The target is a rhodanese-like domain-containing protein from Verrucomicrobiota.

Target sequence: MQGAMKLNLALLLLTATLAIAPHSATAADAAKPKKIMVEEFDTLRAKPQHVVLDVRTPEEFKAGHVPGATNVSVGDADFAKKIATLDKSKTYLVHCAKGHRSALATDQLTKAGFKSVIDFTGGFEAWKKAGKPVEKE

Starting nanobody, numbered sequentially along the chain: QVQLVESGGGLVQAGGSLRLSCAASGSISGDWLMGWYRQAPGKQRELVAAIISNGLTEYADSVKGRFTLSRDNAKNTVYLQMNSLKPEDTAVYYCNVEGSDDYWGQGTQVTVSS

Predicted starting complex, target first:
Amino acid sequence: MQGAMKLNLALLLLTATLAIAPHSATAADAAKPKKIMVEEFDTLRAKPQHVVLDVRTPEEFKAGHVPGATNVSVGDADFAKKIATLDKSKTYLVHCAKGHRSALATDQLTKAGFKSVIDFTGGFEAWKKAGKPVEKE
Amino acid sequence: QVQLVESGGGLVQAGGSLRLSCAASGSISGDWLMGWYRQAPGKQRELVAAIISNGLTEYADSVKGRFTLSRDNAKNTVYLQMNSLKPEDTAVYYCNVEGSDDYWGQGTQVTVSS
Repeated sequence: MQGAMKLNLALLLLTATLAIAPHSATAADAAKPKKIMVEEFDTLRAKPQHVVLDVRTPEEFKAGHVPGATNVSVGDADFAKKIATLDKSKTYLVHCAKGHRSALATDQLTKAGFKSVIDFTGGFEAWKKAGKPVEKE
Repeated sequence: QVQLVESGGGLVQAGGSLRLSCAASGSISGDWLMGWYRQAPGKQRELVAAIISNGLTEYADSVKGRFTLSRDNAKNTVYLQMNSLKPEDTAVYYCNVEGSDDYWGQGTQVTVSS
């Protein structure tokens, strides 16, 4: 009178074959880097795991820069290689002189998988105009 | 001293194309940013497109996919190819070179008729 305990196992294996639609909606291009002004920049640069990335030329950097900044020129043919050596888990406060080069650089950092990228759009000109400290060499 | 010579503006029907050219003369050193701004009547001058020596470019959102900026570094010349032109693209277009100082062209009129 006891026949078949064998039927219950087969039904659990059929649910895994549902075709996944390959048409994931592309995320909107709303993930533009945050833009900040000089006073917020000055506050954030003092925080742990925050790096000031100056994307101006080496000559501009040597003539004066934000104290403790790292320089990687966005116009450098090796820019992509040089940013690949950076710790991508940190927050990068990116600036140039006036904001145009830093917009290009932040786009490149975001595409390269940097976790947190912030554009200081006023740049070194706004830093100097606000009377902030300048380091040379 | 940098001098900028612009050309290629004019009158075109909507949907048409124009190519702007800007040749920089004089001494250009370092990683100069070259590009185009435009100013419509009663409006502020706005960035259209800019390019640096390694080919990285930025475009205003309103022109992406329609305009293409290129640079000939040997000639210190930038080209703005403007396709699918709209009446709202009507403006004076200014060439710009950003370095230690900003240099501006005289401007070239672009008029897009509906």

Every structure and binding outcome here is a computer prediction, not a measurement.

Q: What would you expect if D31W and S100P were applied to the binder?

A: Expect stronger binding, probably. In CDR1, Asp31 lies against the target's Thr57 and Gly75 and hydrogen-bonds to Ser73, while Trp31 keeps only the Thr57 contact. In CDR3, Ser100 has no steady partner, and Pro100 grazes the target's Lys98. The binder's Glu58 also loosens from target Leu104. These contacts do not explain the gain, though proline may stiffen its loop. The pair is carried forward as the parent.

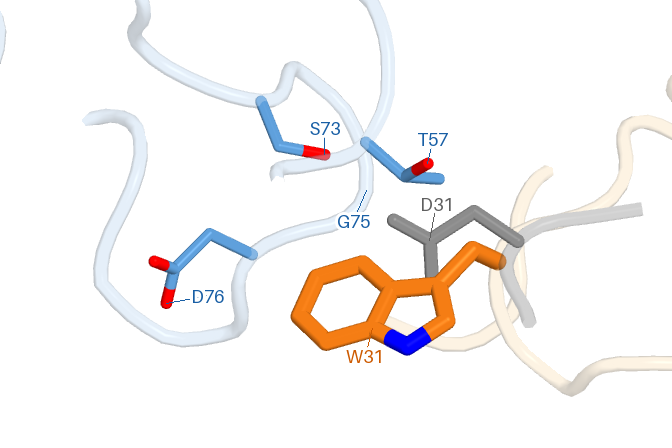
D31W beside target Thr57, Ser73, Gly75 and Asp76, with the old side chain gray, the new one orange and the target's residues blue. These views use one predicted model apiece and draw its polar contacts as dashes; some don't hold up in repeat predictions, and the text doesn't count them.

Q: What is the expected affinity change for the E98N variant?

A: An increase. Glu98 in CDR3 rests on the target's His100 and hydrogen-bonds to it, whereas the shorter, neutral Asn98 only brushes His100 and Lys98. The binder's Ile52 also slips off target Val74. Shedding a charge that is costly to bury may help, but the contacts offer no explanation. E98N joins the parent.

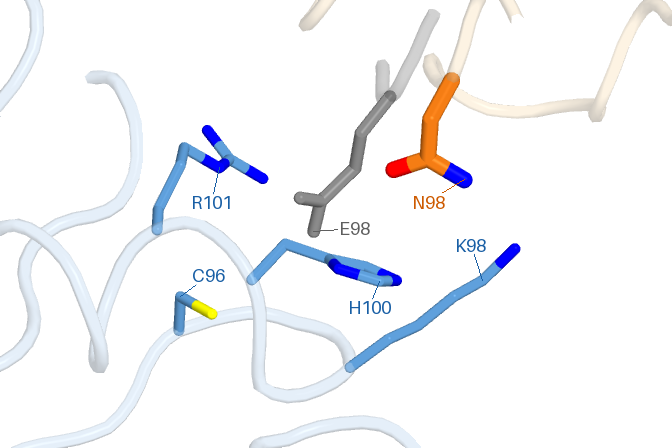
E98N near target Lys98, His100 and Arg101.

Q: Is the G30S variant predicted to bind worse than the parent?

A: Yes, far worse. Neither glycine nor serine at this CDR1 position touches the target steadily, so the contacts leave the loss unexplained. The parent stays.

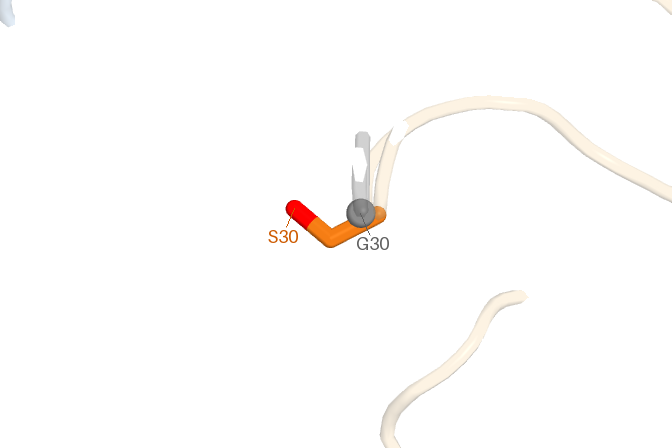
G30S, with no target residue close enough to be drawn.

Q: What would you expect from applying W32D and E58Y together?

A: Expect much weaker binding, likely. In the parent, Trp32 in CDR1 has no steady target contact, and Glu58 in CDR2 skims the target's His100, Ala103 and Leu104. The variant has no reliable placement on the target. Trp32 might support its loop, but this pair alone cannot separate the two effects.

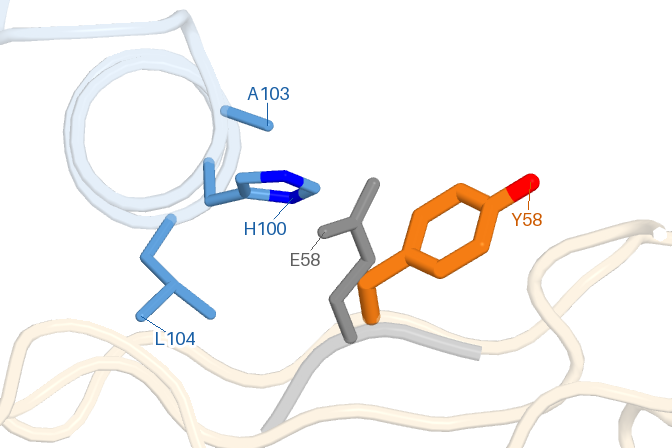
E58Y near target His100, Ala103 and Leu104, with the variant laid onto the parent's pose.

Q: What is the expected affinity change for E58Y alone?

A: A decrease. Tyr58 packs against the target's Leu104 and Asp107, but the binder shifts. Its Trp32 meets target Glu60 and Arg101, and its Tyr37 hydrogen-bonds to His100, while Trp31 leaves target Thr57. The ring may fit here only at a cost elsewhere. The milder loss suggests that W32D added to the previous variant's trouble. The parent is unchanged.

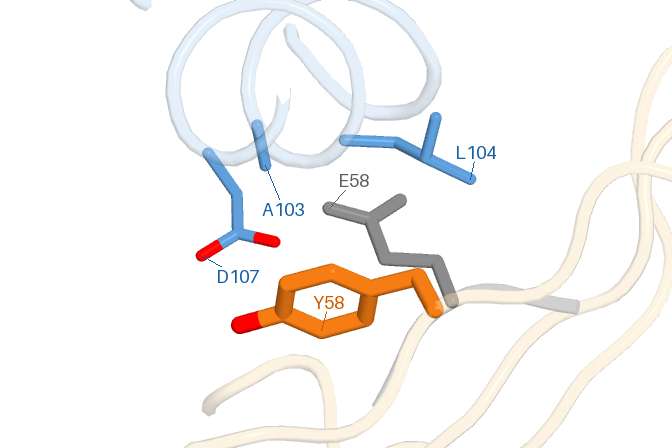
E58Y beside target Ala103, Leu104 and Asp107, with the parent laid onto the new pose.

Q: Is the variant with W31I and N54H predicted to bind worse than the parent?

A: Yes, much worse. The parent's Trp31 rests on target Thr57, while Asn54 in CDR2 hydrogen-bonds to the backbone of target Val74 and Asp76 and lies against Gly75. No dependable pose emerges for the variant. A histidine ring may be unable to reproduce the small amide's bonding geometry, though the loss of tryptophan could also matter.

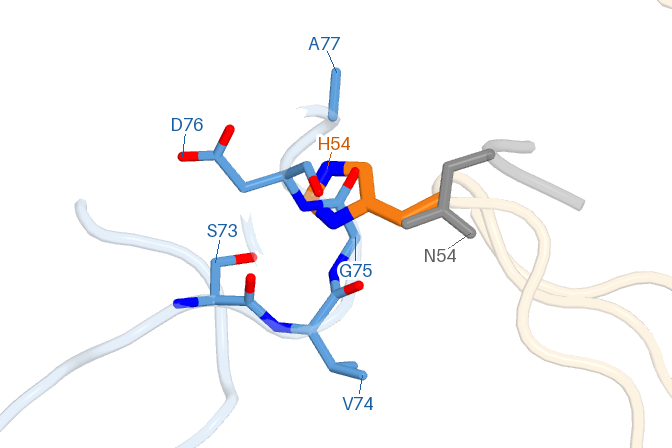
N54H by the target loop from Ser73 to Ala77, with the variant laid onto the parent's pose.

Q: What would you expect if the binder took L33F, L56I, G99A and P100V?

A: Expect far weaker binding. In the parent, Leu33 in CDR1 sits on the target's His100, Leu56 in CDR2 sits on Leu104 and Gln108, and Gly99 and Pro100 graze target Lys98. The variant's placement is uncertain. All four replacements are nonpolar, so shape or loop geometry may be the problem, but none can be singled out.

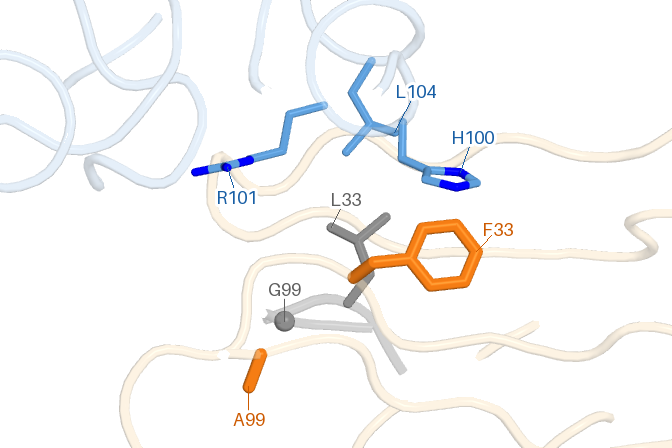
L33F and G99A near target His100, Arg101 and Leu104, with the variant laid onto the parent's pose.

Q: What is the expected affinity change for L33F, N54H, L56S and T57M combined?

A: A large decrease, with no convincing pose. The variant alters both contacting leucines and the backbone-bonding Asn54, along with the binder's Thr57, which just reaches target Leu104. Serine offers little nonpolar surface in place of Leu56, one of several possible causes.

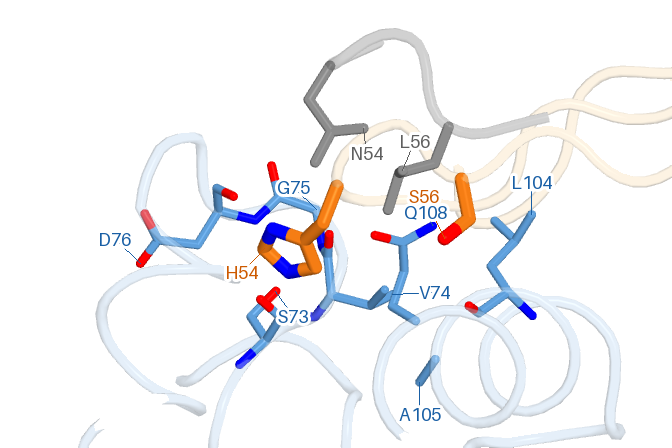
N54H and L56S near target Val74, Gly75, Asp76, Leu104 and Gln108, with the variant laid onto the parent's pose.

Q: Is the variant with W31D, I52V, N54G and P100D predicted to bind worse than the parent?

A: Yes, by a wide margin, and its pose is unresolved. It undoes Trp31, shortens the CDR2 Ile52 that packs against target Gly75 and Leu104, removes the Asn54 amide and swaps Pro100 for an acid. Lost packing and hydrogen bonds plausibly contribute, in unknown shares.

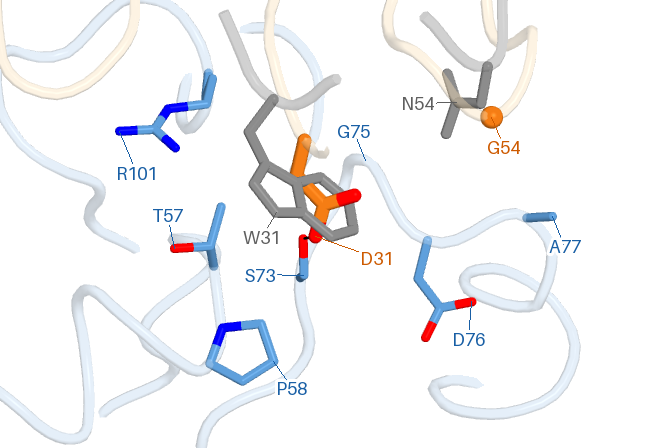
W31D and N54G near target Thr57, Ser73, Gly75 and Asp76.

Q: What would you expect if only L56A were applied?

A: Expect much weaker binding, likely. Leu56 lies against Leu104 and Gln108 on a target helix, and with alanine the binder finds no settled position. This substitution stands alone, so it shows that the prediction depends on Leu56. A methyl group is probably too short to cover that patch.

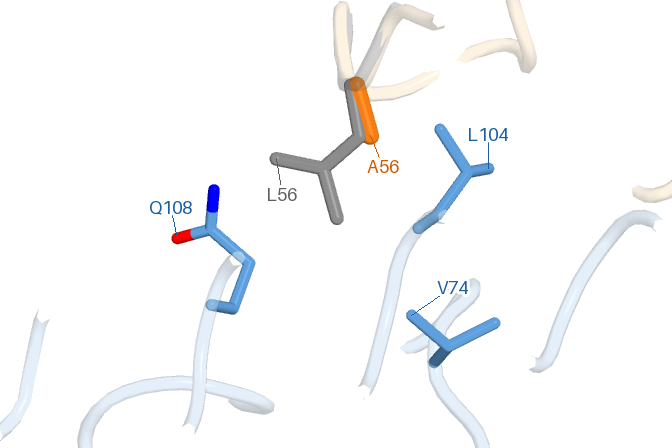
L56A near target Val74, Leu104 and Gln108, with the variant laid onto the parent's pose.

Q: What is the expected affinity change for G30S, M34R, S53G and E58Y together?

A: A large increase. Tyr58 replaces glutamate's glancing contacts with packing against the target's Leu104 and Asp107, and Ser30 now brushes Gly75. Positions 34 in CDR1 and 53 in CDR2 have no steady target contact before or after. The binder's Trp31 gains target Pro58 and Ser73, and its Tyr37 hydrogen-bonds to His100.

G30S and E58Y each hurt alone, so context matters. Arg34 or Gly53 may adjust the loops so that Tyr58 and Trp31 can engage at once, but no variant isolates either. All four enter the parent.

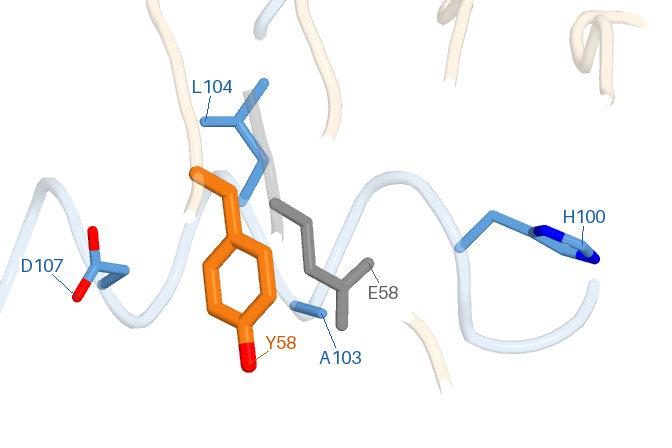
E58Y beside target His100, Ala103, Leu104 and Asp107.

Q: Is the variant with W31N, I52M, N54D and D102E predicted to bind worse than this new parent?

A: Yes, far worse, with no trustworthy pose. The parent's Trp31 spans target Thr57, Pro58, Ser73, Gly75 and Asp76, a surface too broad for asparagine. Ile52 fits against Val74, Gly75 and Leu104, and Asp102 in CDR3 forms a salt bridge with target Lys98. N54D removes a hydrogen-bond donor and puts negative charge near target Asp76. Any of these changes could contribute.

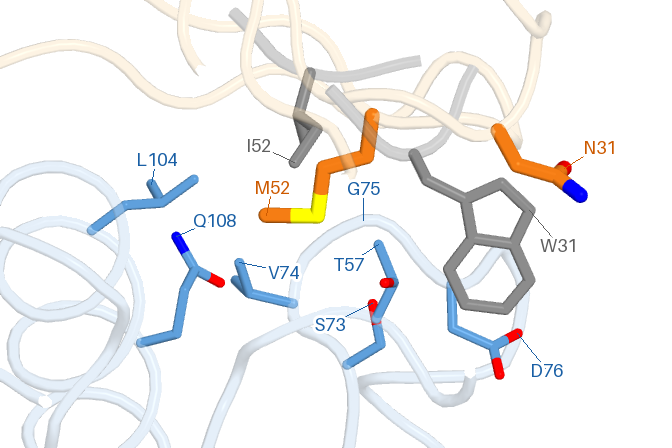
W31N and I52M near target Thr57, Ser73, Val74, Gly75, Asp76 and Leu104.

Q: What would you expect from L33H, L56S, Y58F and P100A?

A: Expect far weaker binding. In the parent, Leu33 meets target His100 and Arg101, Leu56 meets Phe79, Leu104 and Gln108, Tyr58 covers Leu104 and Asp107, and Pro100 rests on Glu60. The variant cannot be placed with confidence. Making both leucines polar is a plausible cause, while the roles of the lost hydroxyl and proline remain unknown.

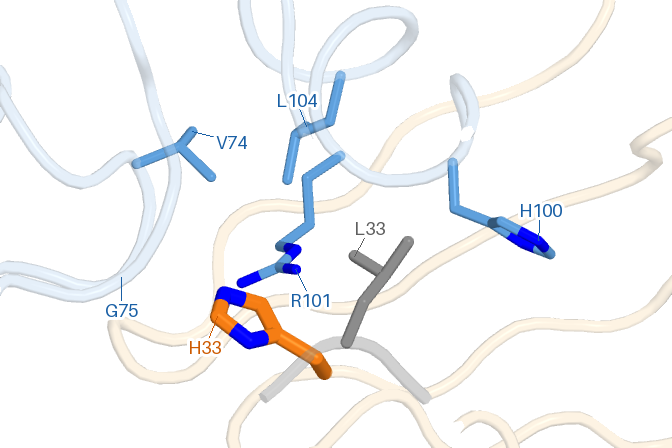
L33H near target His100, Arg101 and Leu104, with the variant laid onto the parent's pose.

Q: What is the expected affinity change for S30Q with N98Q?

A: A steep decrease, again without a reliable pose. The parent's Ser30 only grazes target Gly75, but Asn98 now packs against target His100 and hydrogen-bonds to Arg101. An extra methylene could misplace that amide, or glutamine could crowd position 30.

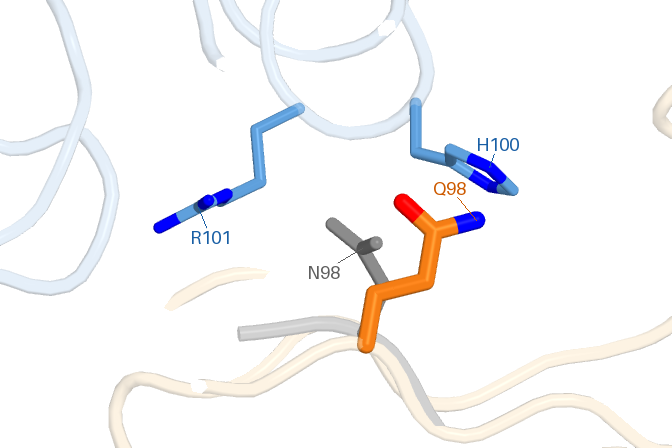
N98Q near target His100 and Arg101, with the variant laid onto the parent's pose.

Q: Is the variant with L56I, T57Y, Y58N and P100T predicted to bind worse than the parent?

A: Yes, much worse, and it sits differently. The parent's residues 56 to 58 grip the target's Phe79, Leu104, Asp107 and Gln108, including a hydrogen bond from the binder's Thr57 backbone to Gln108. In the variant, Ile56 meets target Val51 and Thr70, the Tyr57 backbone bonds to Lys90, and Asn58 bonds to the Thr85 backbone and touches Asp87. Thr100 lacks Pro100's contact with target Glu60. The rewritten CDR2 probably no longer suits the original helix.

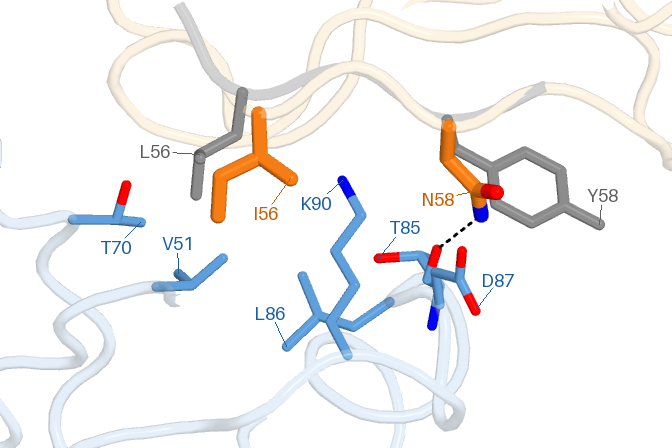
L56I and Y58N near target Val51, Thr70, Thr85, Asp87 and Lys90, with the parent laid onto the new pose.

The best design overall carries G30S, D31W, M34R, S53G, E58Y, E98N and S100P. It has a confidently modelled interface and is predicted to bind far better than the start.

Final sequence: QVQLVESGGGLVQAGGSLRLSCAASGSISSWWLRGWYRQAPGKQRELVAAIIGNGLTYYADSVKGRFTLSRDNAKNTVYLQMNSLKPEDTAVYYCNVNGPDDYWGQGTQVTVSS

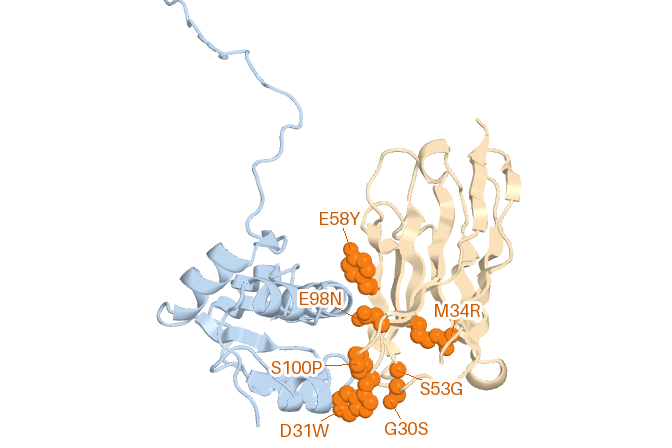
The final complex, with the target pale blue, the binder pale orange and side chains that differ from the start as orange spheres.

So what does this target want? The predictions favor nonpolar cover for the helix around its Leu104, supplied by the binder's Ile52, Leu56 and, in the right context, Tyr58. Leu56 has the most direct support. Along the target's Ser73 to Asp76 loop, they favor a broad aromatic at binder position 31 and a small amide at 54 to bond with the backbone.

Around the target's His100 and Arg101, they favor the binder's Leu33 and framework Tyr37 and Trp104, with a short, neutral Asn98 and the Gly99 backbone bonding to Arg101. Pro100 rests on target Glu60, while the binder's Asp61 and Asp102 pair with target Lys32 and Lys98.

The predictions argue against trimming Leu56 and, less directly since the changes came in groups, against replacing Leu33, Trp31 or Asn54. They also warn against judging a substitution apart from its neighbors, because Ser30 and Tyr58 are unfavorable singly yet both belong to the best design.